Side-chain replacements in a nanobody against a DUF7710 domain-containing protein

The target, from a DUF7710 domain-containing protein: MQEGVYIFIGNEAQFPSGVFTTIENAKQWIEKYSLSGILNKYPLDEGLYDWAIKKDFFTAKNEHQKGAKFIQRFTSASMEHLHFENGQQI

The starting nanobody: QLQLVESGGGLVQAGGSLRLSCTASGFSIDAGWFRQGPGKEREFVASIEYYHYRTYYADSVKGRFTISRDNAKNTLYLQMNSLKSEDTAVYYCATMRYTTEDYDDPDEYDYWGKGTRVTVSS

Folding the sequences together gives this model.
């Protein structure tokens, strides 16, 4: 059963450039073009803020961290991730 | 758990340059530099976002300092040019495992280095 998807964001990019169902498919594409960036596994049908709180990876410390501006840009270093430099995992 | 180690501090003459480095023991997201001068409270210097590499600077260092990062090495840098005696301080790197709009608030940063001293002589 598909638990999540892998999303690639290149170095200095504003937006993701690829979504993959498997790490292998993502690695093949990243290696093909010698890309540099981070591949993150995103949960399906769940925002990262809610996911991180549910998993005890994050606890809001104040009212700002419960506000829309914080939530809408939230990401967490606790997501499964792979780093790439010039097509190679590092 | 996450450990930050600063290096590159030292004694430098006014007008000189120095590059600070901060190496992290693991992955983190937004990162920044703070400093504490003699008899002063800790103040924000510069920060950089992980994904977009957007940078932010205190007004007192704009145009003179440049923050950058090498995500492959888990390393944060601060290039300090045109140094002034007022820049004398202990410089701390800091990071967090999430993003924030309050990049200049030290309470938003969960992990801190022990600091590296920078002394700017006349």
């Amino acid at each position: 059963m598909q638990e999540g998807v892998y999303i690639f964001i290149g170095n200095e990019a504003q937006f993701p450039s690829g979504v993959f169902t498997t790490i292998e498919n993502a690695k093949q594409w990243i290696e093909k073009y010698s890309l540099s960036g981070i591949l993150n596994k995103y949960p399906l049908d769940e925002g990262l803020y809610d996911w991180a709180i549910k998993k005890d990876f994050f606890t809001a410390k104040n009212e700002h961290q419960k506000g829309a501006k914080f939530i809408q840009r939230f990401t967490s270093a606790s997501m499964e991730h792979l780093h790439f430099e010039n097509g190679q995992q590092i | 758990q996450l450990q930050l180690v600063e290096s590159g501090g030292g004694l430098v003459q006014a007008g000189g340059s120095l590059r600070l480095s901060c190496t992290a023991s693991g992955f983190s997201i937004d990162a920044g530099w703070f400093r504490q001068g003699p008899g002063k409270e800790r103040e924000f210097v510069a920060s950089i976002e992980y994904y977009h590499y957007r940078t932010y600077y205190a007004d007192s260092v704009k145009g003179r300092f440049t923050i950058s990062r090498d995500n492959a090495k888990n390393t944060l840098y601060l290039q300090m040019n045109s140094l002034k005696s007022e820049d004398t301080a202990v410089y701390y790197c800091a990071t967090m495992r999430y993003t924030t709009e309050d990049y200049d608030d030290p309470d938003e940063y969960d992990y801190w280095g022990k600091g590296t001293r920078v002394t700017v002589s006349s």

Numbering runs sequentially along each chain and follows no antibody scheme. Nothing here is tested at the bench: the structures and all effects on binding are computed predictions.

The site centres on the target loop from R73 to S78. One flank offers strand residues such as I9, I38 and N40; the other offers aromatic F58 and F70 amid polar K61, H64, Q65 and K69. Each trial makes one replacement in the reference, the best binder so far, which at first is the starting nanobody.

Trial 1. Problem: Is E101→D expected to increase affinity for the target? Solution: Yes, an increase is expected, and this variant becomes the reference. Glutamate lies against target H64, K69 and R73. Aspartate stays against K69 and hydrogen-bonds to H64 and the F70 backbone, so the shorter acid seems better placed. Binder T99 also gains hydrogen bonds to the backbone of target T75.

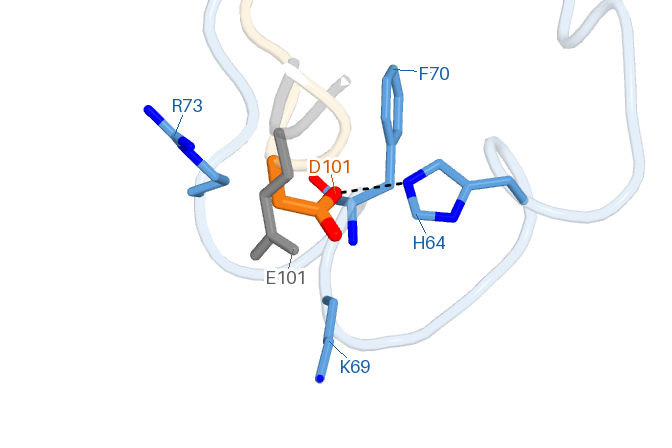
E101→D, with the old side chain gray, the new one orange, and target H64, K69, F70 and R73 blue. The close-ups each come from a single predicted structure, whose polar contacts are dashed; some don't hold up in repeat predictions, and the text doesn't count them.

Trial 2. Problem: What does H52→R do to binding? Solution: It enhances predicted binding and is carried forward. Histidine only grazes target A13 and Q14, whereas arginine rests against Q14, and binder Y51 gains a backbone hydrogen bond with target E12. These gains apparently outweigh placing a positive charge near target R73 and losing that residue's bond to the binder T100 backbone.

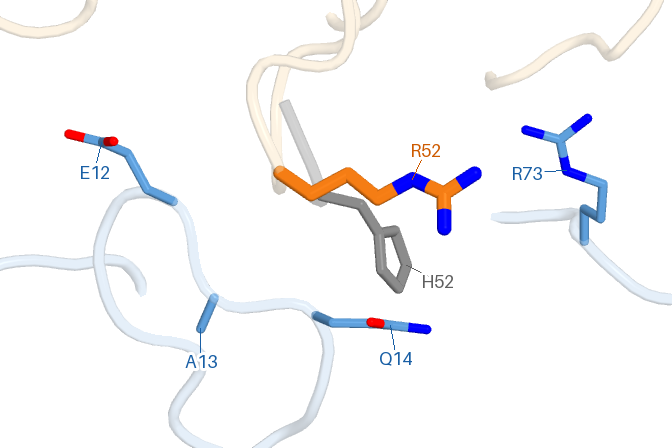
H52→R beside target E12, A13, Q14 and R73.

Trial 3. Problem: What is the call on Y98→F: keep, cut, or indifferent? Solution: Cut; modelled binding worsens. Both rings nestle against target F58, F70 and F74, but phenylalanine lacks the hydroxyl and loses the hydrogen bond to target K61. That polar link probably adds something beyond aromatic packing.

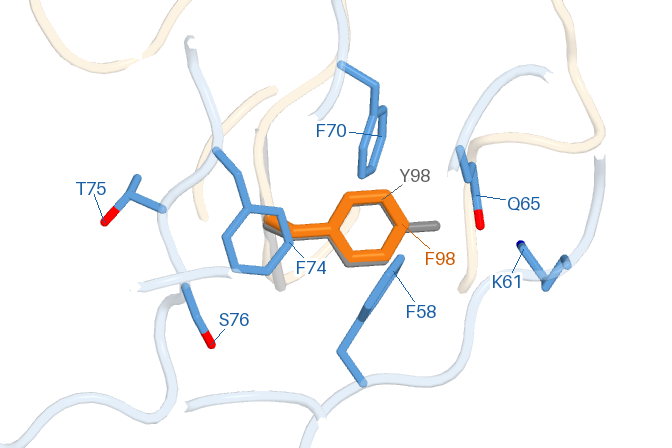
Y98→F among target F58, K61, F70 and F74.

Trial 4. Problem: Should we expect I29→L to raise affinity? Solution: Yes, a rise is expected, and leucine joins the reference. Isoleucine touches target S76 and A77; leucine reaches T75 as well. Branching farther from the backbone seems to suit this loop, even though binder Y50 loses its contacts with target I38 and H83.

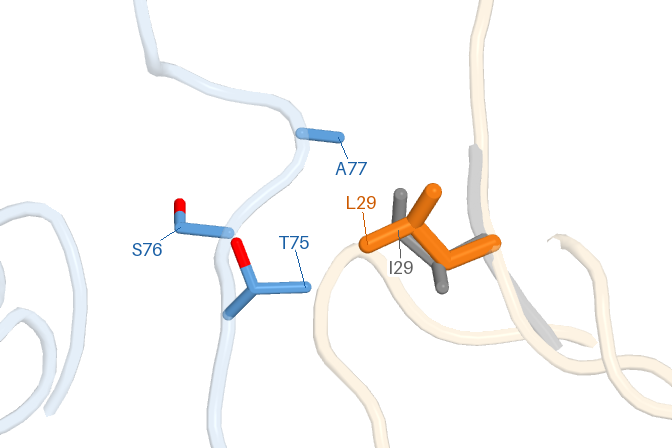
I29→L beside target T75, S76 and A77.

Trial 5. Problem: How does T99→D affect binding? Solution: It severely impairs predicted binding. Threonine hydrogen-bonds to the backbone of target R73 and T75. The aspartate variant cannot be placed reliably on the target, so its contacts are unknown. One plausible cause is that a carboxylate cannot donate a hydrogen bond as threonine's hydroxyl can.

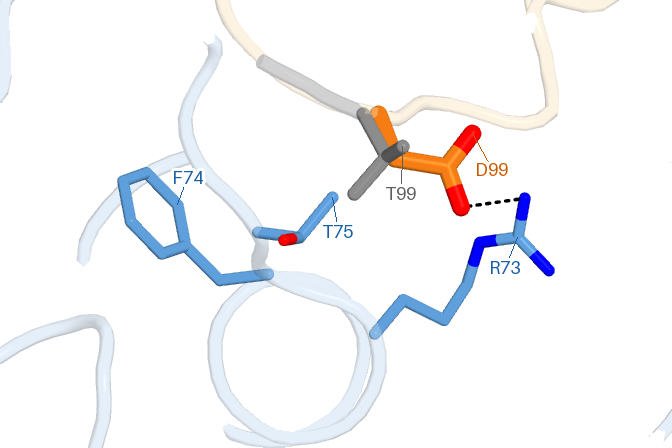
T99→D with target R73, F74 and T75.

Trial 6. Problem: Keep, cut, or indifferent on T100→I? Solution: Cut; computed binding weakens. In the current reference, threonine touches target F70 and its backbone again bonds to target R73. Isoleucine retains only the backbone bond, and binder Y98 loses its hydrogen bond to target K61. The bulkier side chain may disturb the local fit.

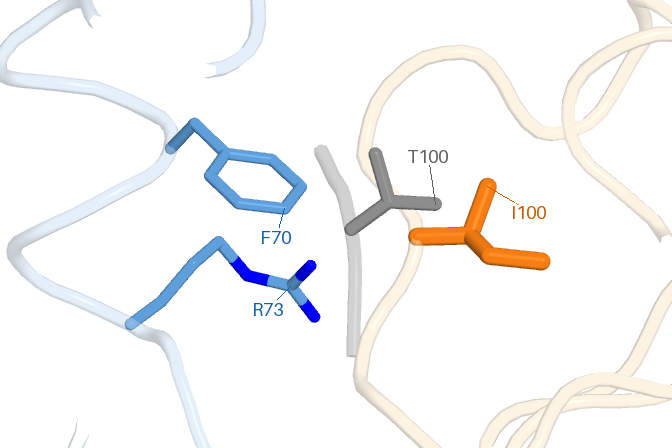
T100→I near target F70 and R73.

Trial 7. Problem: Is Y98→V expected to strengthen binding? Solution: No; a large decrease is expected. Tyrosine contacts target F58, F70 and F74 and now hydrogen-bonds to both K61 and Q65. Valine touches F58, F74 and S76 but forfeits F70 and those bonds. Since phenylalanine costs less, the ring itself probably matters alongside the hydroxyl.

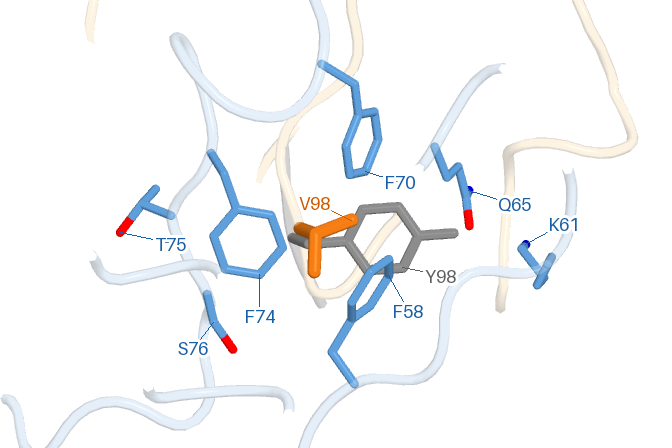
Y98→V among target F58, K61, Q65, F70, F74 and S76.

Trial 8. Problem: What does E49→W do to binding? Solution: It leaves predicted binding about unchanged, so the reference retains glutamate. The salt bridge with target R73 gives way to tryptophan lying against that arginine, while nearby contacts shift. A broad aromatic face can pair well with a positive group, which may offset the lost bridge.

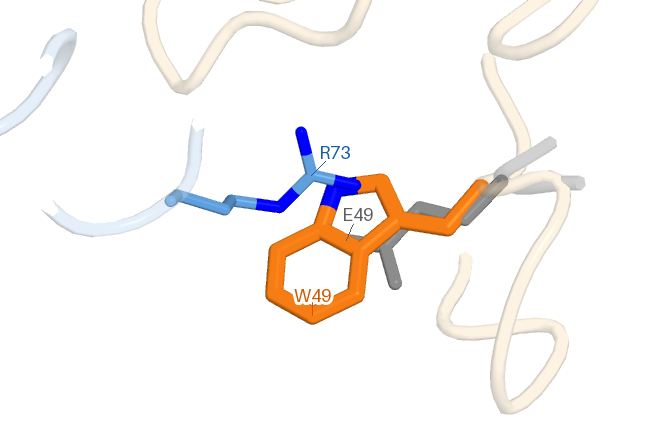
E49→W beside target R73.

Trial 9. Problem: Is R97→V one to keep, cut, or regard with indifference? Solution: Cut; modelled binding worsens sharply. Valine preserves arginine's packing and backbone hydrogen bond with target A77 but cannot make its side-chain bond to target S78. The backbone pairing of binder T99 with target T75 also disappears, and both losses may contribute.

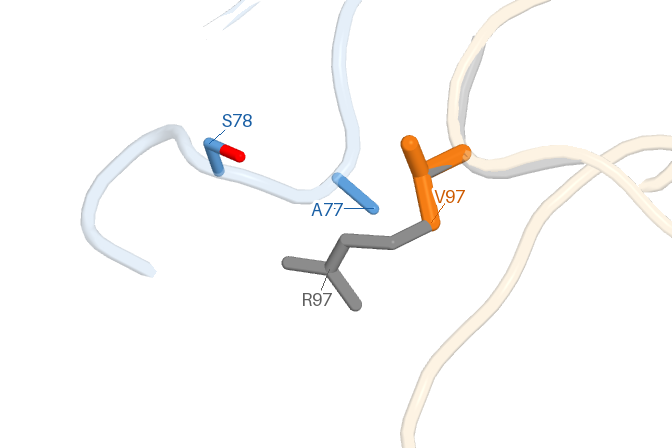
R97→V with target A77 and S78.

Trial 10. Problem: Is higher affinity expected from D110→W? Solution: No; a steep drop is expected. Aspartate forms a salt bridge with target K61, whereas the tryptophan variant yields no trustworthy arrangement of the complex. Lost charge, added bulk or both could be responsible.

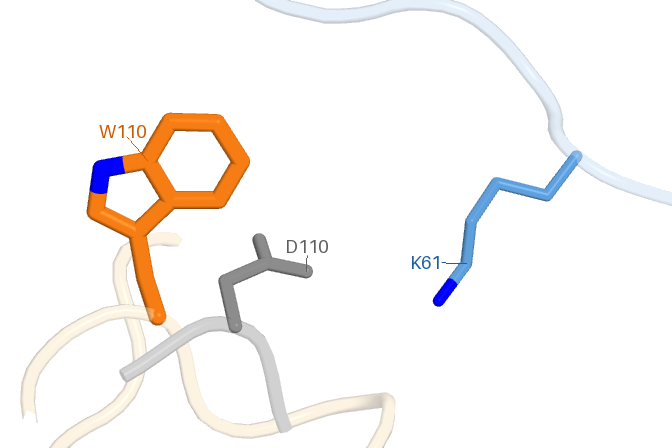
D110→W with target K61.

Trial 11. Problem: What happens to binding with L29→V? Solution: It is predicted to suffer greatly. Leucine spans target T75, S76 and A77, while valine reaches only A77. Binder Y50 regains contact with target I38, but that apparently cannot make up for a side chain too short to cover the loop.

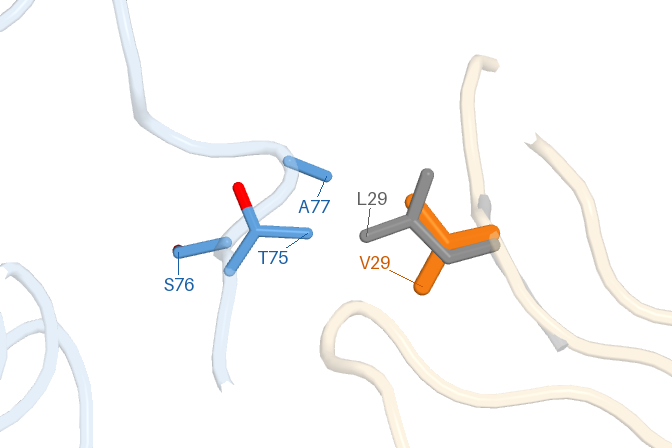
L29→V beside target T75, S76 and A77.

Trial 12. Problem: What is the call on R97→Y: keep, cut, or indifferent? Solution: Cut; computed binding is far worse. Tyrosine, like valine, holds on to target A77 and loses the hydrogen bond to target S78. Size and a polar tip seem insufficient, perhaps because a rigid ring cannot follow arginine's flexible path.

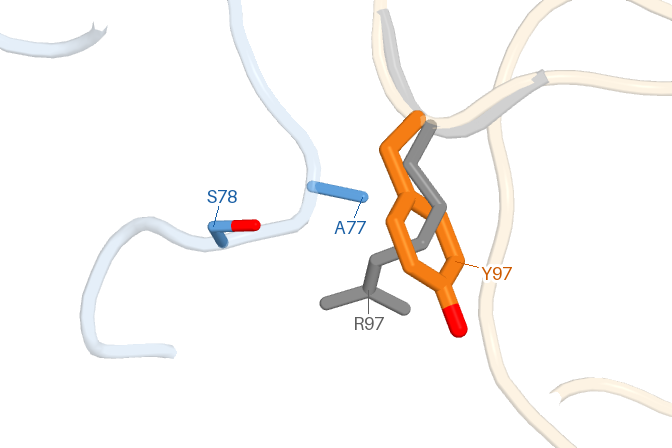
R97→Y with target A77 and S78.

Trial 13. Problem: Is D101→S expected to increase affinity? Solution: No; a decrease is expected. Aspartate hydrogen-bonds to target H64 and lies against both H64 and K69, whereas serine scarcely reaches them. Serine is polar, but probably too short, and it offers no negative charge to this basic patch.

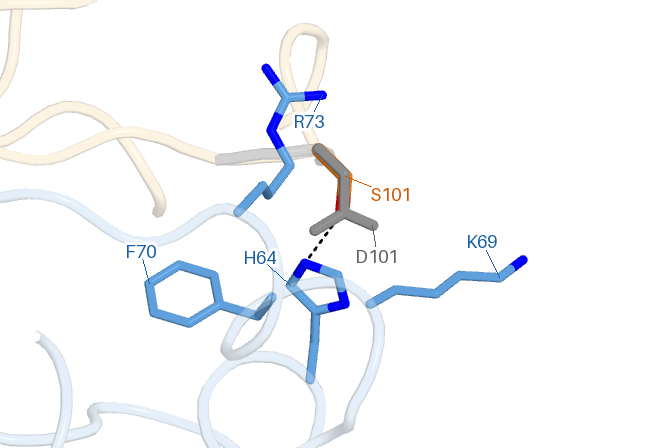
D101→S near target H64, K69, F70 and R73.

Trial 14. Problem: How does D101→V affect binding? Solution: It impairs modelled binding. Valine leans on target R73 in place of aspartate's contacts with H64 and K69, and binder T100 loses touch with target F70. Nonpolar contact appears a poor substitute for the acid's hydrogen bond.

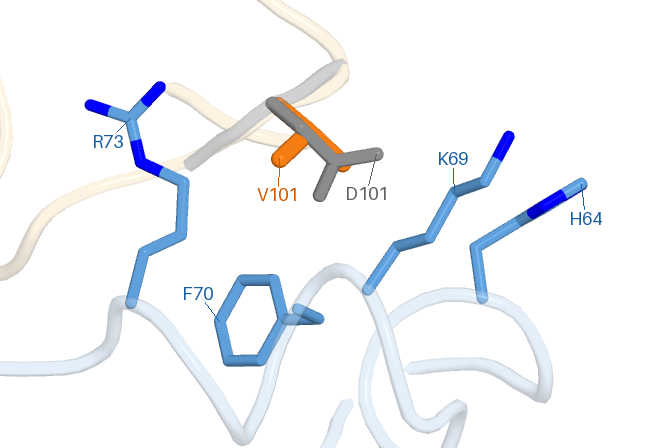
D101→V near target H64, K69, F70 and R73.

Trial 15. Problem: Keep, cut, or indifferent on R97→N? Solution: Cut; predicted binding worsens, though less than with valine or tyrosine. Again the contacts with target A77 survive and the bond to target S78 goes, suggesting that this bond matters. The contacts do not explain why asparagine costs less.

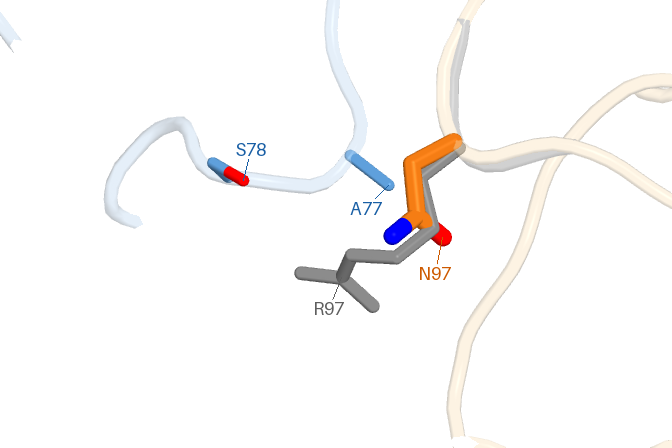
R97→N with target A77 and S78.

Trial 16. Problem: Should we expect E49→V to raise affinity? Solution: No; a decrease is expected. Valine gives up the salt bridge and hardly meets target R73, while binder T99 trades its bond to the R73 backbone for other contacts. Taken with tryptophan, this suggests that position 49 must engage R73, through either charge or a broad surface.

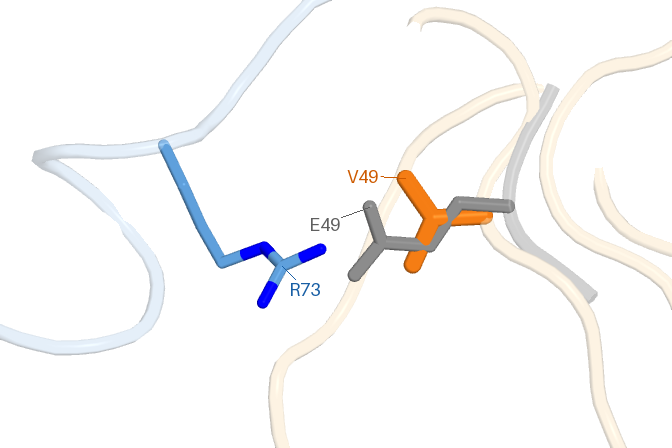
E49→V beside target R73.

The best design overall is the reference established in trial 4, carrying I29→L + H52→R + E101→D. It is predicted to bind far better than the start, and its interface is modelled with confidence.

Its sequence: QLQLVESGGGLVQAGGSLRLSCTASGFSLDAGWFRQGPGKEREFVASIEYYRYRTYYADSVKGRFTISRDNAKNTLYLQMNSLKSEDTAVYYCATMRYTTDDYDDPDEYDYWGKGTRVTVSS

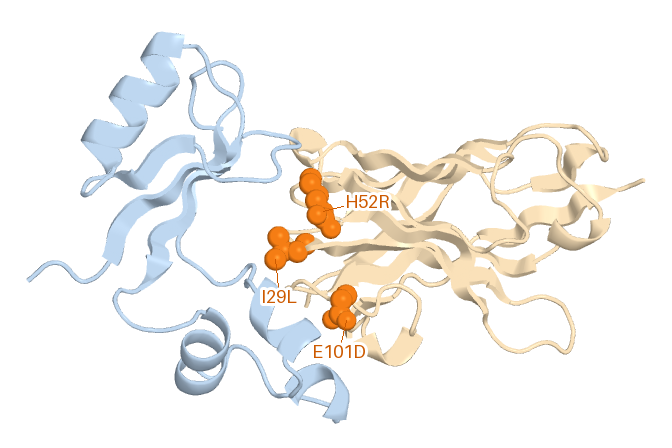
The final complex, with the target pale blue, the binder pale orange, and the side chains from I29→L + H52→R + E101→D as orange spheres.

What, then, does this target want? Along its central loop, the predictions favor a binder with leucine at 29 to cover T75 through A77, arginine at 97 to reach S78, and threonine at 99 to bond to the backbone. Around target F70 and K61, they favor tyrosine at binder position 98, with both ring and hydroxyl, threonine at 100, and aspartate at 110 for the salt bridge.

They also favor a short acid at binder position 101 beside target H64 and K69, arginine over histidine at 52 beside target Q14, and glutamate or tryptophan at 49 facing target R73. Binder F27 and Y51 cover the target's strands but go untested. The predictions argue against valine at binder positions 29, 49, 97, 98 and 101, aspartate at 99, and extra hydrophobic bulk at 100 or 110.